# Fitting a nanobody to the strands of a bacterial thioesterase

How do you grip a protein surface where greasy side chains, charged groups and backbone all lie side by side? Covering a hydrocarbon releases water, but covering a polar group costs energy unless it gets a new partner. That is the problem this site on a bacterial thioesterase poses to our binder, a nanobody.

Here is the target: MDAFGHINNTVYFRYFENIRMAYFEKTSVNEHKNATQIGPILASTQCQFRAPLTYPDHIHIGTRIKELENIEQGEKRFTMEYAVFSEQQDCIAAKGEGLIVYYNYNEGKSCAIPESILAAFKNL

And here is the starting nanobody: QVQLQESGGGLVQAGGSLRLSCAASGNINKIPYEGWYRQAPGKEREFVAGIIIGFPFYADSVKGRFTISRDNAKNTVYLQMNSLKPEDTAVYYCAADRSGREVAYWGQGTQVTVSS

This is the structural model for those sequences.
């Protein structure tokens, strides 16, 4: 809780990270990275605060890949969108985005999204 | 502007099932939040189920009995209500929020009556 009686704004980025990790688990991103050392890096992120959150609350977070239908083989990056819903206030409390770049840790440089991973995103 | 139209309400015996539909029209592209609410006589409107960017969530009183889902091709949100109880009797409203400080769009409501 910050000095004004609502949650610290940085907590929203933790919410975004949590749902992103669940998304990556569901699409085998983490398993693939462990096997190949090819995986996503968060390059930038932002949050728009729409309503302050206070205790007690039940919050819910959703995420999707922006314009997933337009992402083709060979692409190295994609944007995730986030939204946070507050039951107490009955509204979208925050929205955000994160730019993800695929990276080859063995070579130390960006790389294309693996074909199997892109297929998993599109089948989800 | 988003317009929401509920359908599928009615009378059903306890233990039965109903499926409510909420058809959306107007400026409906990529609505991040859609939800179902209900109001019983003499009570305040209460949350039932919602979807935030494809992630469903439920009030404790309906978990395991109700399922919210969305058909993107038809721009329609469904509430499948199973194992209905008399205490589920209410007017059910669908709602949507695009990016406001409060839910901005509401349907007119559909009556659900569960008899014992």
């Amino acid at each position: 809780m910050d000095a004004f009686g609502h949650i610290n704004n940085t907590v929203y980025f933790r919410y975004f990270e949590n749902i992103r990790m669940a998304y990556f688990e569901k699409t085998s991103v983490n398993e693939h990275k462990n096997a190949t050392q090819i995986g996503p890096i968060l390059a930038s992120t932002q949050c728009q605060f729409r309503a302050p959150l206070t205790y007690p609350d039940h919050i819910h977070i959703g995420t999707r890949i922006k314009e997933l239908e337009n992402i083709e083989q060979g692409e190295k990056r994609f944007t995730m969108e986030y939204a946070v819903f507050s039951e107490q206030q009955d509204c979208i409390a925050a929205k955000g985005e994160g730019l993800i770049v695929y990276y080859n840790y063995n070579e130390g440089k960006s790389c294309a999204i693996p074909e199997s991973i892109l297929a998993a995103f599109k089948n989800l | 502007q988003v317009q929401l139209q509920e359908s599928g309400g009615g009378l059903v015996q306890a233990g039965g099932s109903l499926r409510l539909s909420c058809a959306a029209s107007g400026n409906i592209n990529k609505i991040p939040y859609e939800g179902w609410y209900r109001q019983a006589p003499g009570k305040e409107r209460e949350f039932v189920a919602g979807i935030i960017i494809g992630f469903p969530f439920y009030a404790d009183s309906v978990k395991g009995r109700f399922t919210i889902s969305r058909d993107n091709a038809k721009n329609t949100v469904y509430l499948q209500m199973n194992s209905l109880k008399p205490e589920d009797t209410a007017v059910y409203y669908c709602a949507a929020d695009r990016s406001g400080r409060e839910v901005a769009y509401w349907g007119q409501g559909t009556q659900v009556t569960v008899s014992s």

Numbering runs sequentially along each chain, without an antibody scheme. Every structure and outcome here reflects a computer model's picture of the interface, and none comes from the bench. Each round makes replacements in the binder's best version so far, the incumbent, and is compared with it.

## 1. Binder positions 57, 99 and 101

Basically, p.Phe57Leu, p.Ser99Gly and p.Arg101Trp together push predicted binding far downward. In the incumbent, Phe57 of the CDR2 loop rests against target His60 and Phe85, while the two CDR3 residues only graze the target. The variant has no reliable placement, so the lost ring is merely a suspect. We keep the starting design.

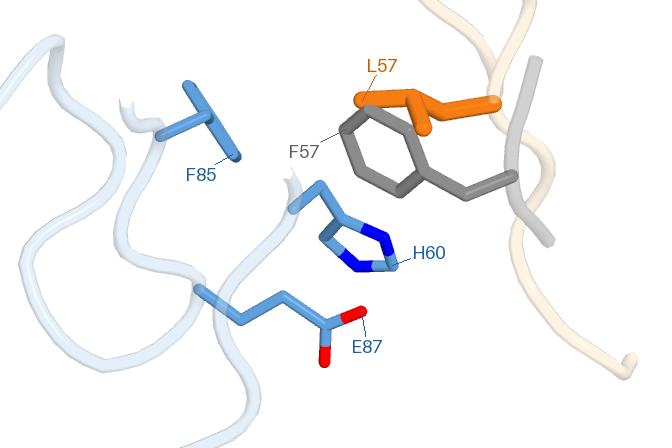
The p.Phe57Leu replacement near target His60, Phe85 and Glu87, with the old side chain gray, the new one orange and target residues blue. Here and below, any dashes link polar atoms that lie close in one sampled model; some don't hold up in repeat predictions, and the text doesn't count them.

## 2. Binder position 52

In the p.Ile52Thr variant, the modelled bond with the target is much weaker than in the incumbent. Ile52, in CDR2, bridges two target strands, touching His60, Ile61, Ala83 and Phe85. Threonine keeps only Ala83, probably because it is too small and polar to fill that space.

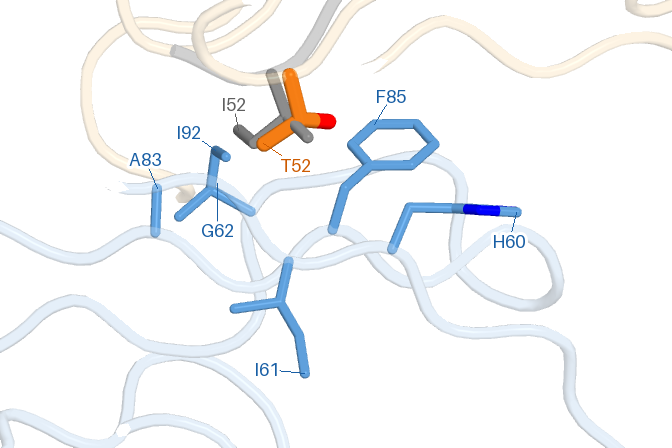
Here is p.Ile52Thr among target His60, Ile61, Ala83 and Phe85.

## 3. Binder positions 32, 52 and 99

Consider p.Pro32Arg with p.Ile52Asn and p.Ser99Ala, a set predicted to worsen binding sharply. Arg32, in CDR1, forms a salt bridge with target Glu81 but sits near the like charges of Arg64 and Lys95. Asn52 trades most of its packing for hydrogen bonds to the backbone of target His60 and Ala83, and Ala99 touches Lys95. Repulsion and lost packing may outweigh the new bonds.

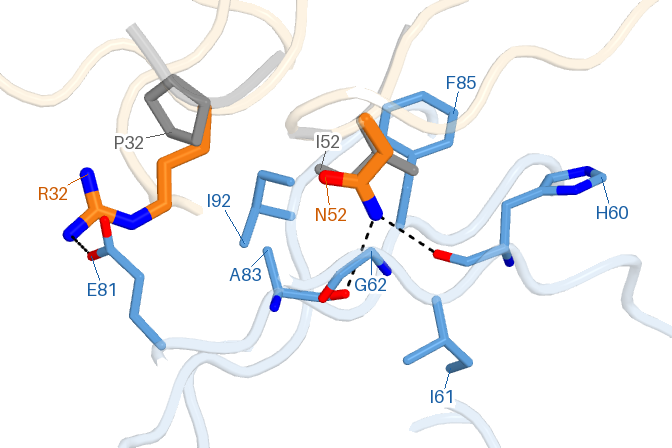
Both p.Ile52Asn and p.Pro32Arg appear with target His60, Glu81, Ala83 and Ile92.

## 4. Binder positions 57, 97 and 100

Basically, p.Phe57Asn, p.Asp97Lys and p.Gly100Tyr send expected binding steeply downward. Asn57 hydrogen-bonds to the backbone of target Ile61 but leaves Phe85. In CDR3, Lys97 swaps a hydrogen bond to the target's Ile92 backbone for a salt bridge with Asp90, and Tyr100 reaches target Ala51 and Cys91. Again the ring at 57 goes, though we cannot separate the causes.

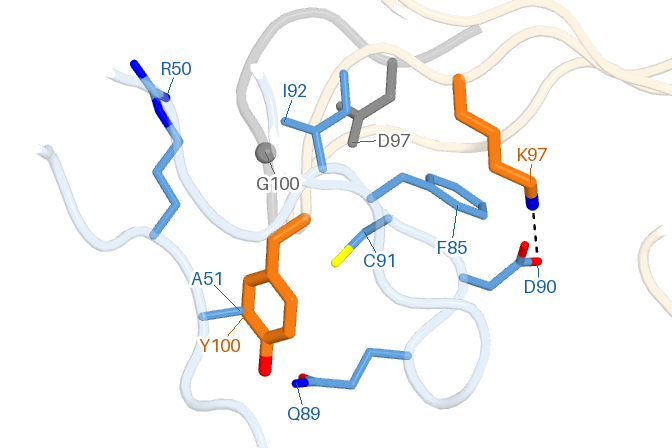
The view shows p.Gly100Tyr and p.Asp97Lys beside target Ala51, Asp90, Cys91 and Ile92.

## 5. Binder position 52

In the p.Ile52His variant, predicted binding is far weaker than in the incumbent. No dependable pose emerges, so we have no new contacts to read. A flat, polar ring plausibly fits badly where isoleucine meets target Ala83 and Phe85.

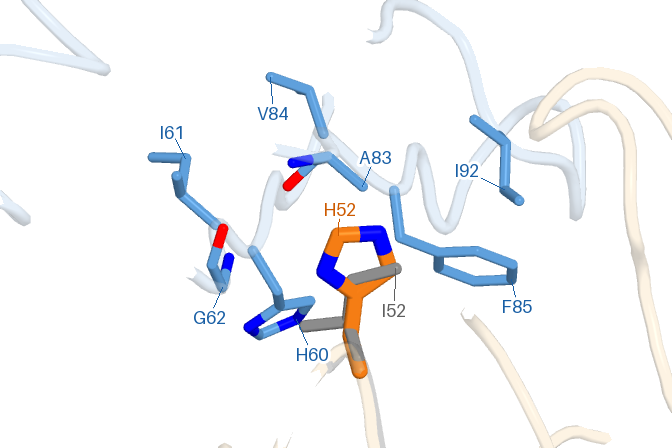
With the variant laid onto the earlier design's pose, p.Ile52His lies near target His60, Ala83 and Phe85.

## 6. Binder position 53

Consider p.Ile53Leu, which improves predicted binding. This CDR2 residue retains target Gly62, Thr63, Arg64, Tyr82 and Ala83 and adds Glu81. Binder Phe55 gains target Tyr23 and Thr63, although Asp97 loses its hold on Ile92. Moving the side chain's branch outward may let the loop settle better. This is our new incumbent.

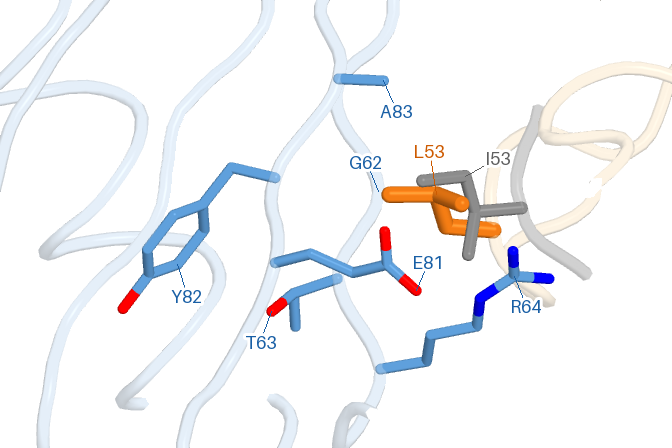
Here p.Ile53Leu faces target Gly62 through Arg64 and Glu81 through Ala83.

## 7. Binder position 33

Basically, p.Tyr33Gly drives computed binding far downward. The CDR1 tyrosine lies against target Phe85, whereas glycine makes no lasting contact, and binder Ile52 also loses target His60. The ring may both cover Phe85 and support CDR2.

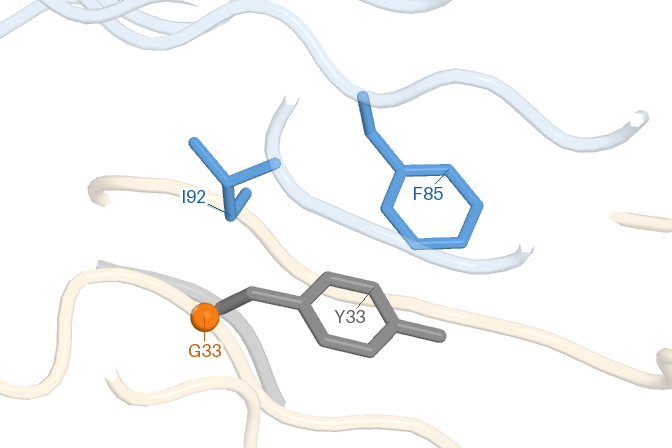
The p.Tyr33Gly replacement is drawn with target Phe85 and Ile92.

## 8. Binder positions 32, 55, 97 and 100

In the variant with p.Pro32Trp, p.Phe55Asn, p.Asp97Leu and p.Gly100Asn, the modelled bond is stronger than in the incumbent. Where proline touches target Ile92, tryptophan spreads over Glu81, Ala83 and Lys95. Asn55 exchanges packing around target Ile19 and Tyr23 for a hydrogen bond to the Ile61 backbone. Leu97 puts hydrocarbon against target Cys91 and Ile92, Asn100 stays peripheral, and the backbone of binder Ser99 now bonds to Lys95. No single replacement can claim the gain, and all four carry forward.

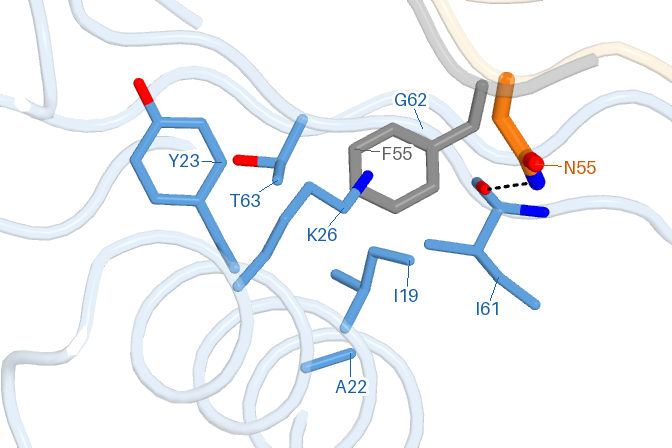
This is p.Phe55Asn near target Ile19, Tyr23, Ile61 and Thr63.

## 9. Binder position 102

Consider p.Glu102Leu, which leaves predicted binding about where it is. The CDR3 glutamate has no steady partner, and leucine reaches target Cys91. That extra touch apparently adds little, so the incumbent stays.

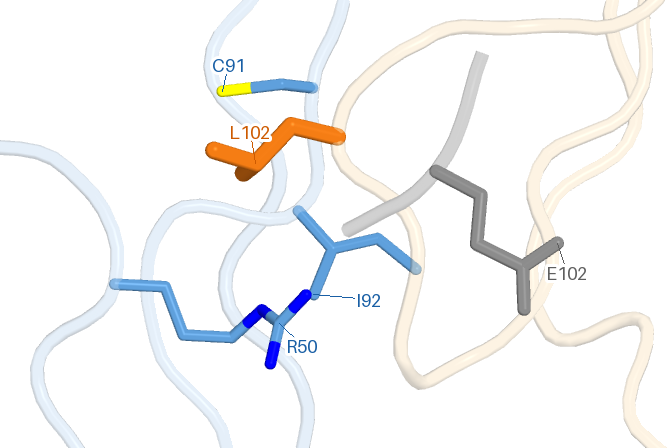
Here is p.Glu102Leu with target Arg50, Cys91 and Ile92.

## 10. Binder position 57

Basically, p.Phe57Tyr pushes expected binding a long way down. Both rings meet target His60 and Phe85, so those contacts don't explain it. Binder Asn55 does lose its hydrogen bond to the target's Ile61 backbone and leans on Gly62 instead. Perhaps the added hydroxyl displaces the loop or is costly to bury.

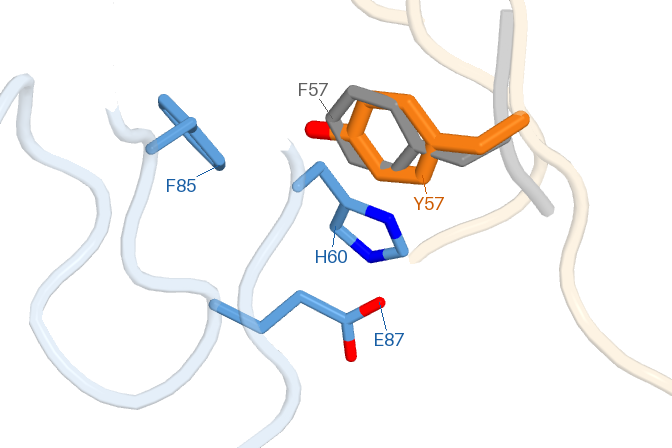
The p.Phe57Tyr replacement sits by target His60, Phe85 and Glu87.

## 11. Binder position 103

In the p.Val103Ser variant, predicted binding is about as strong as in the incumbent, which stays. This CDR3 valine contacts target Asp90 in the starting design, but by now neither it nor serine engages the target consistently, which probably explains the indifference.

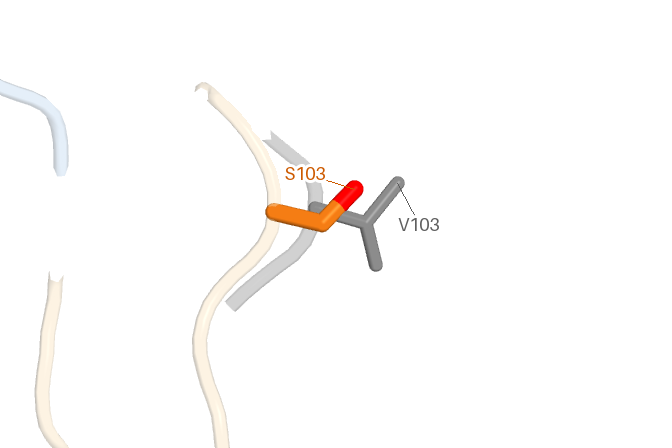
Here p.Val103Ser appears with no target residue close enough to draw.

## 12. Binder positions 33, 97 and 100

Consider p.Tyr33Lys, p.Leu97Thr and p.Asn100Asp, which together worsen modelled binding. Lys33 still touches target Phe85, but with a flexible, charged chain. Thr97 leaves target Cys91 and only brushes Ile92, and Asp100 has no stable partner. Thinner hydrophobic cover is a reasonable guess at the cause.

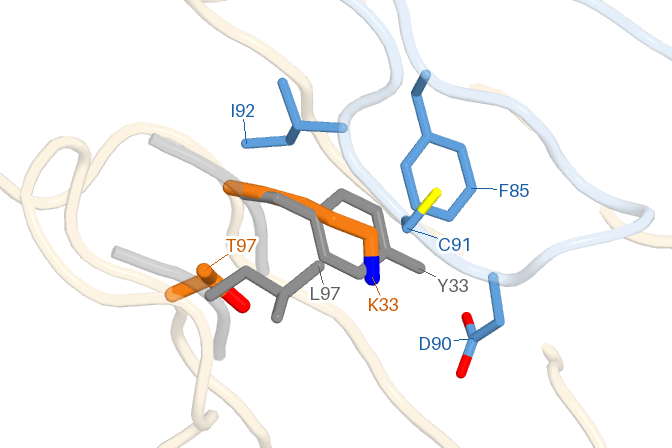
Both p.Leu97Thr and p.Tyr33Lys are shown with target Phe85, Cys91 and Ile92.

## 13. Binder positions 52, 53, 97 and 99

Basically, p.Ile52Val, p.Leu53Phe, p.Leu97Met and p.Ser99Asp move predicted binding downward. Valine keeps target Ala83 but loses His60, Phe85 and Ile92. Phe53 covers much the same ground as leucine and takes up target Glu81, which binder Trp32 loses. Met97 shifts from target Ile92 toward Phe85 and Asp90, and residue 99 moves its backbone hydrogen bond from Lys95 to Arg50. The shrunken 52 echoes threonine, but is not isolated here.

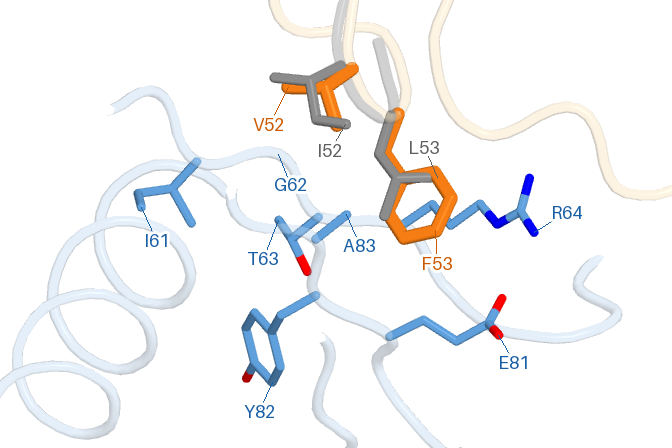
The view shows p.Leu53Phe and p.Ile52Val against target Gly62, Arg64, Glu81 and Ala83.

## 14. Binder position 52

In the p.Ile52Leu variant, the computed bond roughly matches the incumbent's. Leucine holds target Ala83 and Phe85, exchanging His60 and Ile92 for Ile61, Gly62 and Val84. Hydrocarbon of this size seems to serve with either branching pattern. Isoleucine stays.

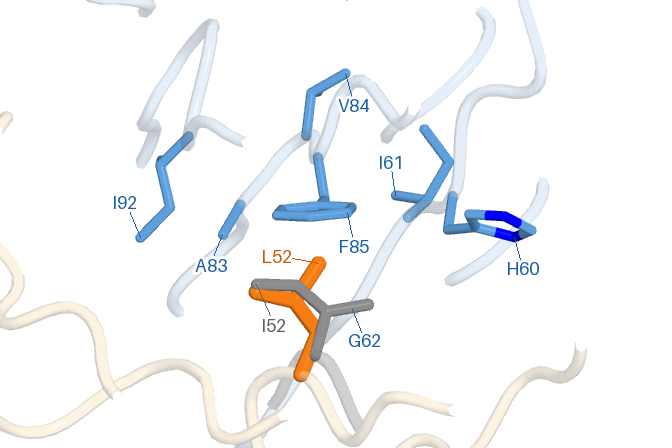
Here p.Ile52Leu lies among target Ile61, Gly62, Ala83, Val84 and Phe85.

## 15. Binder positions 29, 98 and 104

Consider p.Asn29Ser, p.Arg98Lys and p.Ala104Pro, which leave expected binding essentially alone. Position 29, in CDR1, remains free of steady contact. In CDR3, Lys98 skims target Ile92 as arginine does, and Pro104 just reaches Asp90. Binder Asn100 gains a backbone hydrogen bond to target Arg50, with no evident net benefit. The incumbent stands.

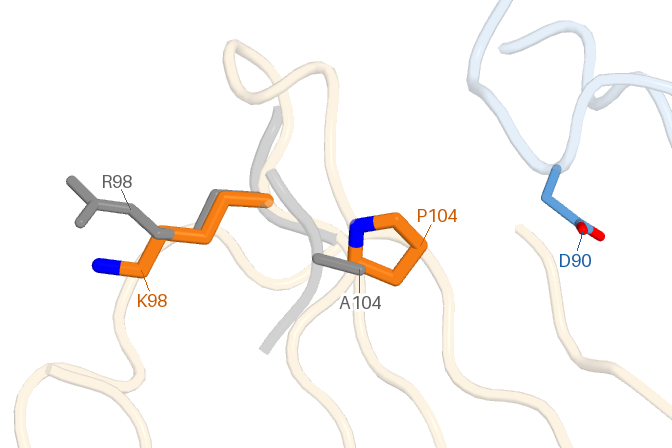
Both p.Arg98Lys and p.Ala104Pro are drawn with target Asp90.

## 16. Binder positions 33, 52, 53 and 99

Basically, p.Tyr33Met, p.Ile52Val, p.Leu53Ser and p.Ser99Lys pull predicted binding far downward. The model finds no convincing pose. The set removes the ring on target Phe85 and shrinks two side chains that span the strands, so too little packing may remain. The lysine's part is unknown.

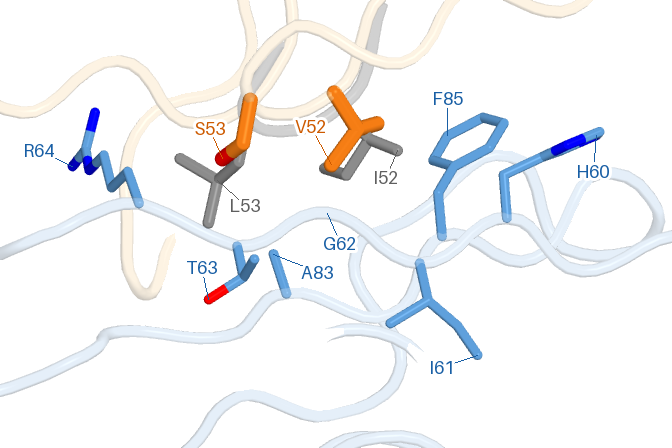
Here are p.Leu53Ser and p.Ile52Val with target Gly62, Arg64, Ala83 and Phe85.

## 17. Binder position 97

In the p.Leu97Ile variant, modelled binding is about as strong as in the incumbent. Isoleucine gives up target Cys91 but keeps Ile92, suggesting some freedom in the shape of this nonpolar side chain. We retain leucine.

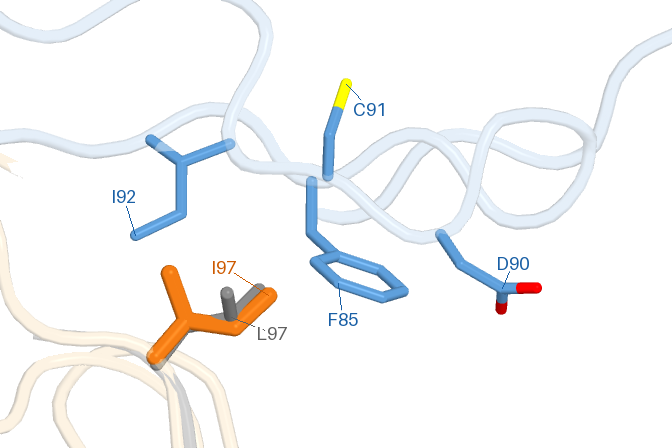
The p.Leu97Ile replacement appears near target Phe85, Cys91 and Ile92.

## 18. Binder position 33

Consider p.Tyr33Leu, which greatly worsens predicted binding. Leucine still touches target Phe85, but the other binder residues shift: Trp32 loses target Glu81, Ile52 loses Ile92, and Asn55 loses its bond to the Ile61 backbone. Greasiness alone seems insufficient, and a flat ring may be what holds these loops in register.

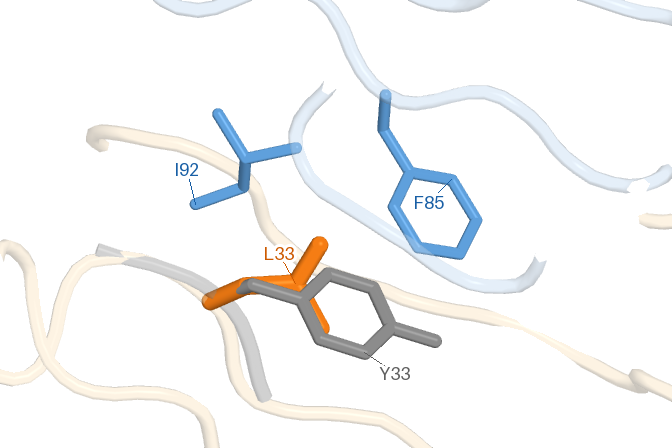
Here is p.Tyr33Leu beside target Phe85 and Ile92.

## 19. Binder positions 33, 52 and 54

Basically, p.Tyr33Phe, p.Ile52Leu and p.Gly54Ile push predicted binding upward. Phe33 preserves the ring on target Phe85, and Leu52 spans the strands from target Ile61 to Ile92. Where CDR2's glycine has no steady contact, Ile54 meets target Tyr23 and Leu124 and forms a backbone-to-backbone hydrogen bond with Thr63. Binder Asn55 moves its own bond from Ile61 to the Thr63 backbone and touches Ile19 and Gly62. Since Leu52 alone is neutral, Ile54 is an appealing explanation, but Phe33 or the combination could be responsible. All three carry forward.

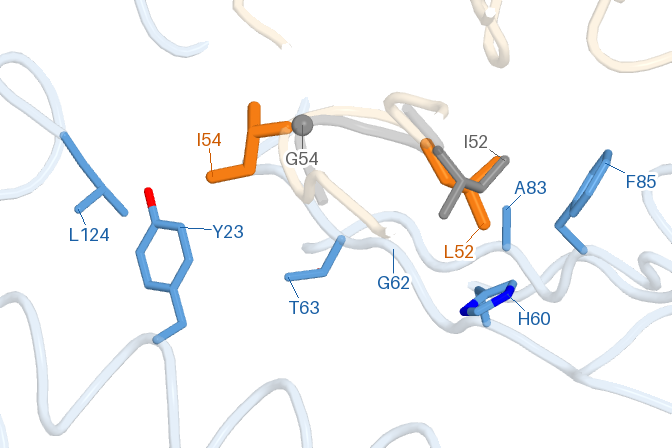
Both p.Ile52Leu and p.Gly54Ile are shown with target Tyr23, Thr63, Ala83, Phe85 and Leu124.

## What this target wants

The best design combines the replacements of rounds 6, 8 and 19, and is predicted to bind far better than the start, with a confidently modelled interface.

Its sequence is: QVQLQESGGGLVQAGGSLRLSCAASGNINKIWFEGWYRQAPGKEREFVAGILLINPFYADSVKGRFTISRDNAKNTVYLQMNSLKPEDTAVYYCAALRSNREVAYWGQGTQVTVSS

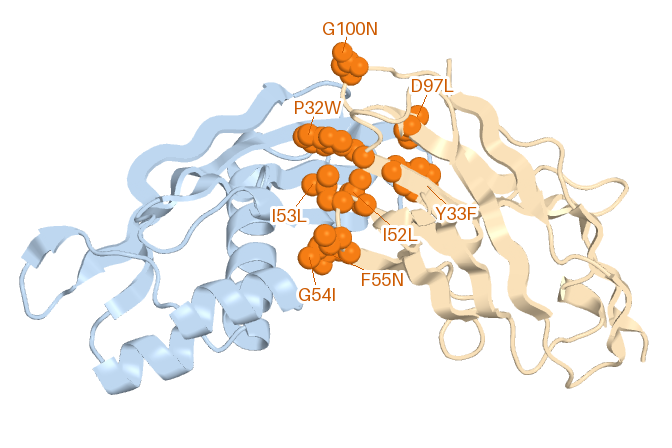
The whole final complex, with the target pale blue, the binder pale orange and side chains that differ from the start as orange spheres.

The predictions favor nonpolar cover across the target's strands. Around target Phe85, that means an aromatic ring at binder position 33, phenylalanine at 57, and isoleucine or leucine at 52. Next to these, leucine is preferred over isoleucine at 53, and either serves at 97, against target Ile92.

Binder Trp32, Ile54 and Asn55 extend the interface toward target Lys95, Tyr23 and the Thr63 backbone, though each is supported only as part of a set. Framework Tyr37 and Phe47 meet target Asp90 and Glu87, and are never varied. Replacements tried at binder positions 29, 98 and 102 through 104 make little difference.

The predictions argue against small or polar side chains at 52, losing the ring at 33, and even an added hydroxyl at 57. Nor do new salt bridges rescue the variants that give up packing at this site.